The target, a bacterial FMN-binding protein with a flavin reductase domain, poses a problem of mixed chemistry. Its site sets basic side chains beside aromatic rings and exposed loop backbone, and a binder must compensate for the water it displaces from each polar group it covers.

The target sequence is: MLKVIKPEAILDNPFKLIGKDQMLITACTKKISDDGNIITGRPNTMTANWGGLGVLWNKNVATVYIRPSRYTKEIIDETDTFSLSFLPERYKTALDYCGCHSGRNEDKFRATKLDVEYMNGTPWIKQARLVLFCQKLYSQELDSFKFVEEKVCNQFYRKNDFHTIYIGEITKVLAESRDLK

The starting minibinder, 67 residues long, is: GEAEIERLRDIADTALDKLKENGEDVNEELFVSDPDKYLEKFAPILLENGVLKGEEDIARIAAAGRS

In silico complex, binder last:
Amino acid sequence: MLKVIKPEAILDNPFKLIGKDQMLITACTKKISDDGNIITGRPNTMTANWGGLGVLWNKNVATVYIRPSRYTKEIIDETDTFSLSFLPERYKTALDYCGCHSGRNEDKFRATKLDVEYMNGTPWIKQARLVLFCQKLYSQELDSFKFVEEKVCNQFYRKNDFHTIYIGEITKVLAESRDLK
Amino acid sequence: GEAEIERLRDIADTALDKLKENGEDVNEELFVSDPDKYLEKFAPILLENGVLKGEEDIARIAAAGRS
């Protein structure tokens, strides 16, 4: 059972939450039809273990990093919102699958039996124990000339495939209730 | 030495490429964070494609990928 909480009430250590437990970045494209209606594309999800939680511009923000080759980049660049879903450990196999396959060529939700739900047009994963809904504020491809430590650039960007940084305001948090009364 | 580490990194890059050709599009960030997991998980593909010669190669390649 998920309930709305304030971002400040998140108890998880972000280094374990993101770096070890990992997350699903979920989004769908949004376009305006000739009639003025919003048309959403098929939802997509991707497993990620690099990211951040913090405060910037007097907003609670999440940061995600997406390489230019990921199908998710094409999706997130054509929408204004995305979600971060953190699943219980029993879904580790589904999480692994989403990190080893591209949504470009398959429906990962059908393959993993993960269920997609929508919050104000933003897709999220029903099986999550914690969901962060994010509205994009800023994106920038990492600039090769800005690496103060050149070894980092040389280690992770040998193919010049620099991540794009996406900063999103956390506008809603759903979390599993710890009290079952 | 550094030459051996670079060679082992090249082998790890080849592993990611061969996995992708065989339908396993492993996110590099996940791979570099836990190379043993993915090398063991996909060992049949990597052995069949000549990227690994045996299980002992997994530890050497994983150490180089973490460097």

All structures and binding outcomes here are computed rather than measured. Each design is compared with its parent, the best design so far.

Once Ser33Gln, Lys37Arg and Arg66Ala are made, the binder is predicted to grip the target far more loosely than its parent does. In the parent, Ser33 hydrogen-bonds to target Asn49, Lys37 forms a salt bridge with target Asp96 while lying near target Lys92, and Arg66 has no stable partner. The new design cannot be placed reliably, so no single substitution can be blamed.

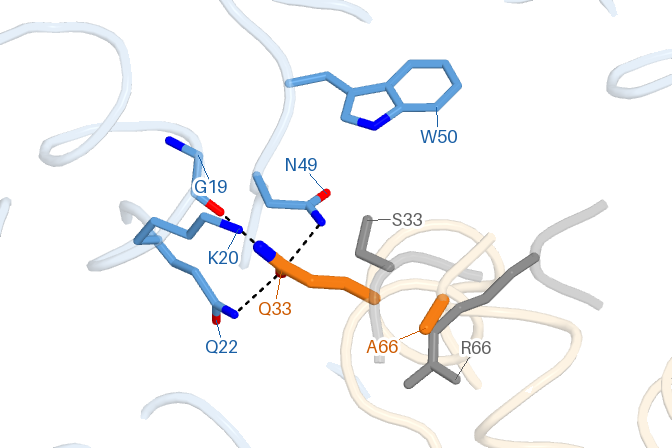
Ser33Gln and Arg66Ala are shown with target residues including Gln22, Asn49 and Trp50, with old side chains gray, new ones orange and the target's blue. Dashes in these pictures mark polar contacts in a single prediction; the discussion ignores those that don't recur across predictions.

Once Glu29Thr is introduced, the design becomes a far weaker predicted binder. Glu29, in helix 2, pairs with target Arg67, hydrogen-bonds to target His163 and Asn49, and rests against target Trp50. With threonine, no dependable binding mode emerges, probably because a short, neutral side chain cannot replace the carboxylate.

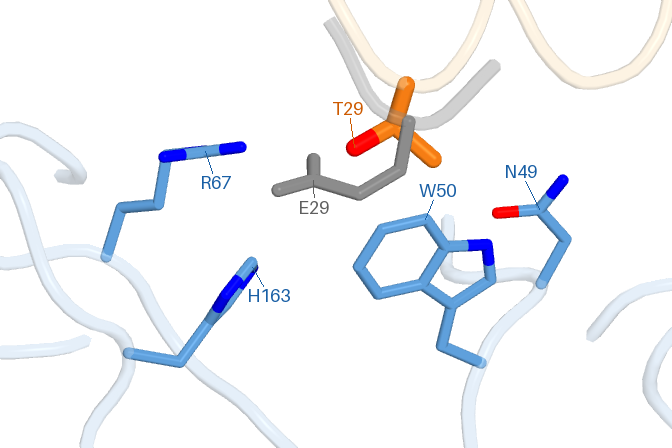
Glu29Thr is overlaid on the parent's pose beside target Asn49, Trp50, Arg67 and His163.

For Glu24Tyr, Glu28Pro and Glu29Asp together, the model predicts greatly improved binding. Binder position 24 trades a hydrogen bond to target His101 for packing against it. Pro28 lies against target Arg67 and Arg70, giving up a salt bridge to Arg67 but removing a negative charge near target Asp161. Asp29 keeps the bonds to Arg67 and His163 on a shorter side chain. This comparison cannot divide the credit, and all three substitutions pass into the new parent.

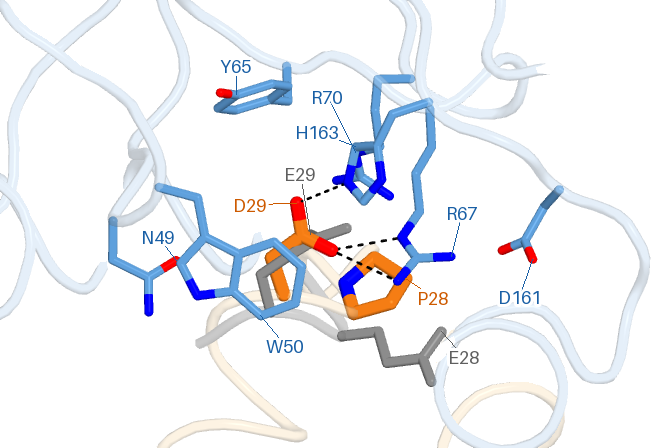
Glu29Asp and Glu28Pro appear with target residues including Trp50, Arg67, Arg70, Asp161 and His163.

With Asn27Asp, Pro28Arg and Val32Gln, the binder is expected to hold the target far more loosely. The parent's Asn27 hydrogen-bonds to the backbone of target Thr47 and Gly99, Pro28 meets the target arginines, and Val32 touches target Trp50 and Phe156. No trustworthy complex results. Burying an acid, placing arginine beside arginines and making a nonpolar contact polar could each contribute.

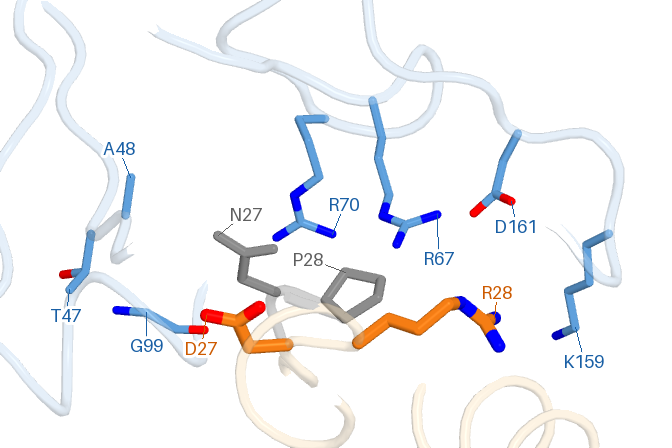
Asn27Asp and Pro28Arg are overlaid on the parent's pose near target Thr47, Arg67, Arg70 and Gly99.

Leu30Phe makes the design a weaker binder in the prediction. Leu30, in helix 2, sits against target Thr47, Asn49 and Gly99. The ring also reaches target Gln22 and Ala48, but binder Asp29 loses its packing against target His163, as does binder Arg9 against target Arg158. The extra bulk may disturb the surrounding fit.

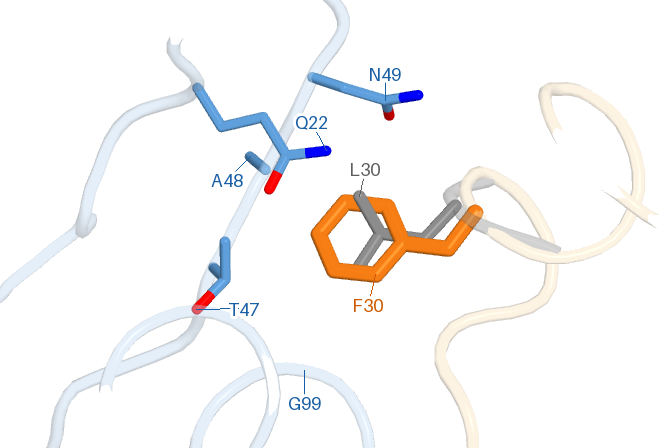
Leu30Phe is shown among target Gln22, Thr47, Ala48, Asn49 and Gly99.

For Asp13Lys, Asp29His and Lys37Glu, the computed result is severely impaired binding. In the parent, these binder positions form salt bridges with target Arg158, Arg67 and Asp96, respectively. The design has no reliable placement. Reversing or removing complementary charges is a likely cause, though the individual effects cannot be separated.

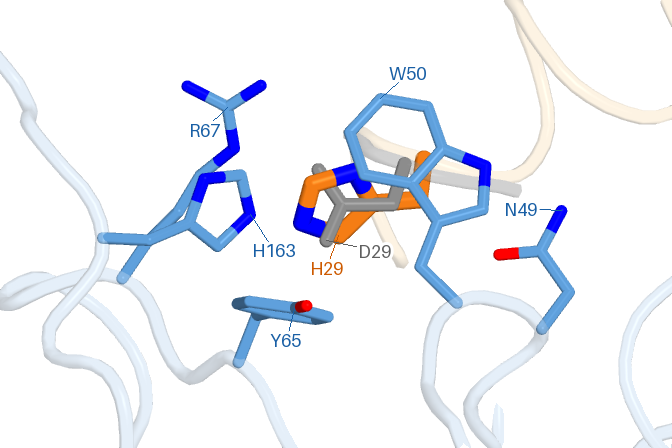
Asp29His is overlaid on the parent's pose beside target Asn49, Trp50, Tyr65, Arg67 and His163.

Once Tyr24Pro is made, the predicted grip is far looser than the parent's. Tyr24 lies against target His101, whereas the proline design cannot be positioned with confidence. Since glutamate here also supports a complex, proline's constraint on the binder's loop backbone may matter beyond the loss of the aromatic ring.

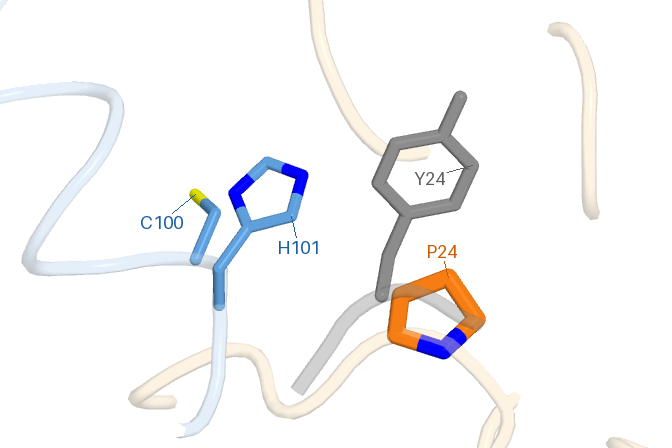
Tyr24Pro appears beside target Cys100 and His101.

With Arg66His, the modelled binder becomes neither tighter nor weaker. Either residue, in helix 4, only grazes target Gln155, which suggests a peripheral side chain. Binder Arg9 loses its packing on target Arg158, and binder Ser67 its hydrogen bond to Gln155, without evident cost. The parent is retained.

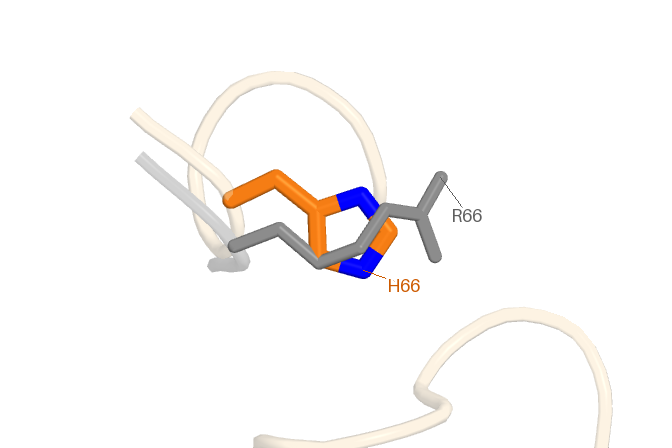
Arg66His is shown with no target residue near enough to draw.

The prediction for Pro28Glu, Val32Gln and Tyr38Gln is greatly impaired binding. Glu28 gains a salt bridge to target Arg70 but approaches target Asp161. Gln32 hydrogen-bonds to target Arg67 and leaves target Trp50, while Gln38, in helix 3, abandons the tyrosine's contact with target Cys100. Binder Lys37 also loses its bridge to target Asp96. The new polar contacts apparently fail to repay these losses.

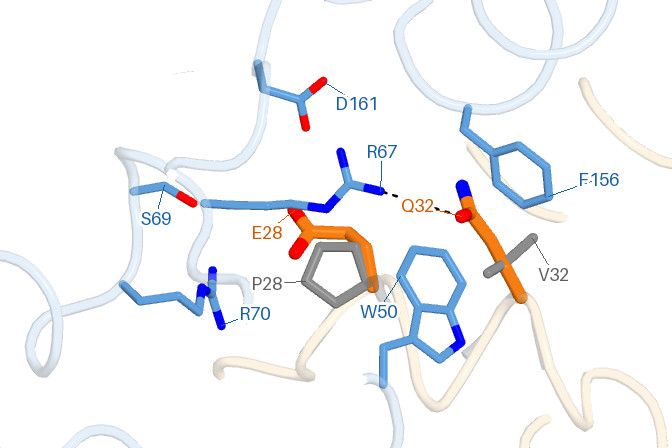
Pro28Glu and Val32Gln appear with target residues including Trp50, Arg67, Arg70, Phe156 and Asp161.

Once Arg9Ser, Leu30Gln and Ser67Thr are made, the binder is expected to grip more loosely. Ser9 still touches target Arg158 but no longer target Gln155, and Thr67 lacks the parent's backbone hydrogen bond to Gln155. Gln30 gains a hydrogen bond to target Gln22 while losing contact with target Gly99. Polarity may suit the leucine's niche poorly, but that effect is not isolated.

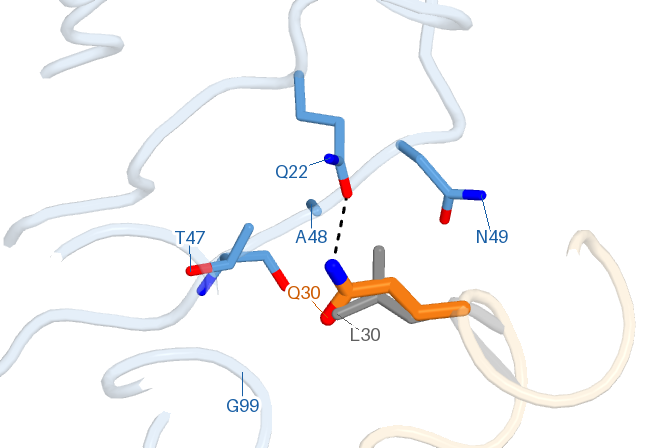
Leu30Gln is shown among target Gln22, Thr47, Ala48, Asn49 and Gly99.

Once Gly65Val is introduced, the design becomes a tighter predicted binder. Gly65, in helix 4, scarcely reaches target Gln155, whereas Val65 makes a backbone hydrogen bond to it. The side chain's role is probably indirect: replacing flexible glycine may steady the end of the helix. This design becomes the parent.

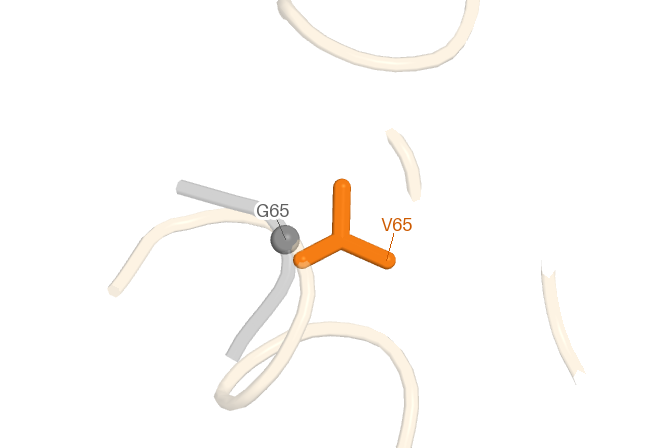
Gly65Val is shown with no target residue within drawing distance.

For Asp25Ile, the model predicts severely impaired binding. In the binder's loop, Asp25 forms a salt bridge with target Arg70, makes backbone hydrogen bonds with Arg70 and target Cys100, and touches target Ser102. Isoleucine yields no credible complex, plausibly because a branched hydrocarbon cannot pair with arginine and may distort the loop.

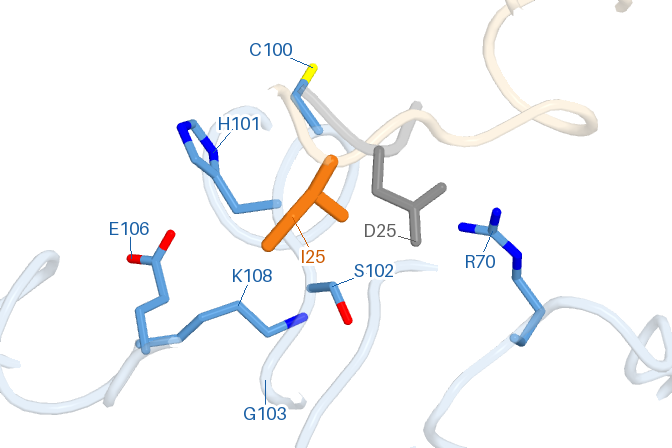
Asp25Ile is overlaid on the parent's pose near target Arg70, Cys100, His101 and Ser102.

With Pro28Glu alone, the binder is predicted to grip about as tightly as the parent. Like proline, glutamate lies against target Arg67. It adds bonds to target Ser69 and Arg70, perhaps offset by repulsion from target Asp161 and by backbone hydrogen bonds lost at binder Asp25 and Ser67. Proline stays, and the earlier loss involving Pro28Glu now points toward Val32Gln, Tyr38Gln or both.

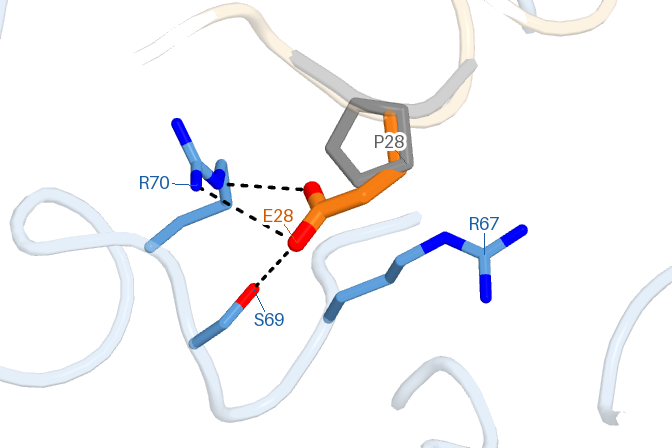
Pro28Glu appears beside target Arg67, Ser69 and Arg70.

Val32Phe gives a binder that is computed to be neither tighter nor weaker. Both side chains reach from helix 2 to target Trp50 and Phe156, so this patch seems to accept a larger nonpolar group without rewarding it. Valine is kept.

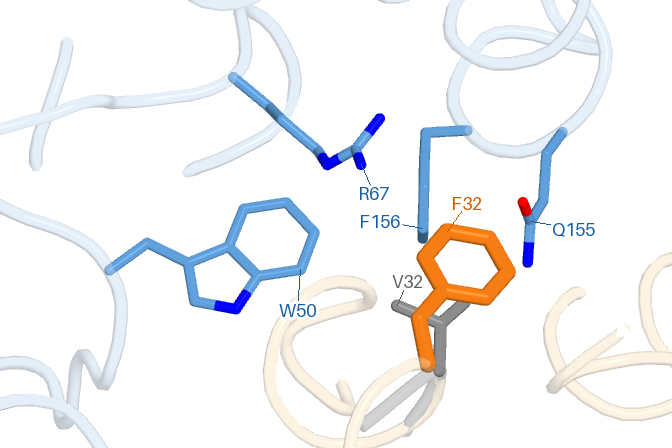
Val32Phe is shown with target Trp50, Arg67, Gln155 and Phe156.

The modelled result of Asp29Glu is impaired binding. Glutamate keeps the contacts with target Asn49, Trp50, Arg67 and His163. Elsewhere, however, binder Ser33 loses its hydrogen bond to Trp50, binder Arg9 its packing on target Arg158, and binder Lys20 approaches the like charge of target Arg70. The extra methylene may shift the binder. This reversal suggests that Glu29Asp contributes to the earlier combined gain.

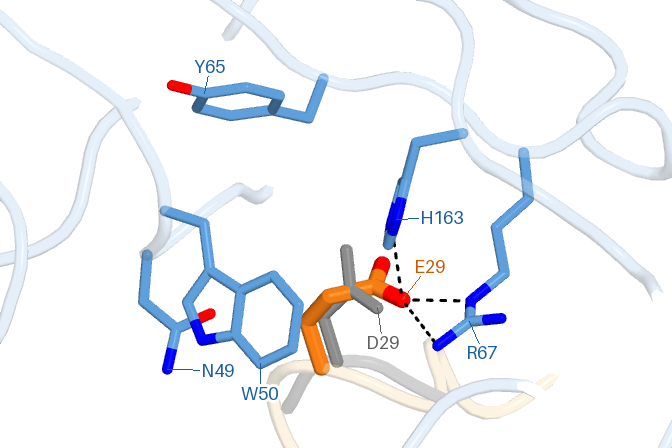
Asp29Glu appears among target Asn49, Trp50, Tyr65, Arg67 and His163.

Once Ser33Ala is made, the expected grip is about the same as the parent's. Ser33 hydrogen-bonds to target Asn49 and Trp50, while alanine merely brushes Asn49. Those bonds may be worth little more than the bonds to water they replace. The parent stands.

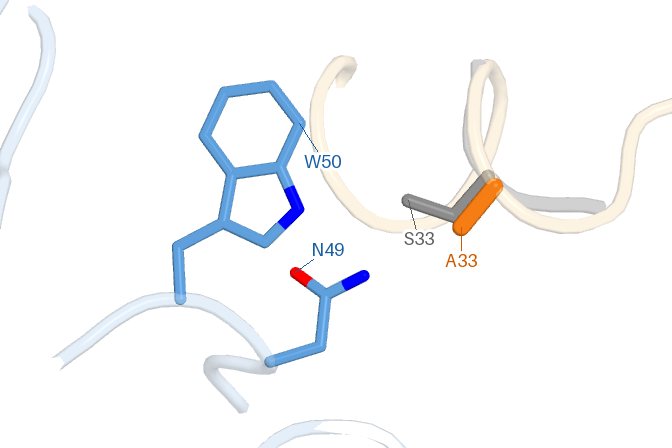
Ser33Ala is shown beside target Asn49 and Trp50.

The best design overall carries Glu24Tyr, Glu28Pro, Glu29Asp and Gly65Val. It has a confidently modelled interface and is predicted to bind far better than the start.

Its sequence is: GEAEIERLRDIADTALDKLKENGYDVNPDLFVSDPDKYLEKFAPILLENGVLKGEEDIARIAAAVRS

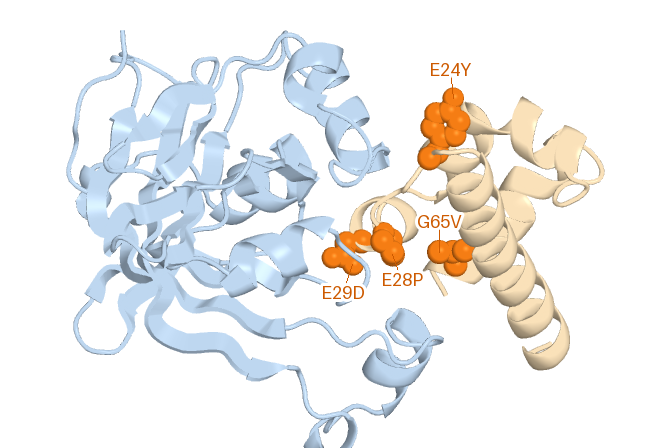
The whole final complex is shown with the target pale blue, the binder pale orange and side chains that differ from the start as orange spheres.

The predictions favor an interface carried by binder positions 24 to 30. They call for aspartate at 25 facing target Arg70, an acid at 29 facing target Arg67 and His163, preferably aspartate, and leucine rather than a bulkier ring at 30. Tyrosine is suitable at 24, and valine is preferred to glycine at 65. Evidence from combined substitutions, which is less certain, supports keeping Asn27 against the target backbone, Tyr38 against target Cys100, and Asp13 and Lys37 opposite their countercharges.

There is latitude for proline or glutamate at binder position 28, valine or phenylalanine at 32, serine or alanine at 33, and arginine or histidine at 66. The predictions argue against proline at 24, against removing the carboxylate at 25 or 29, and, more tentatively, against trading nonpolar packing for additional polar contacts.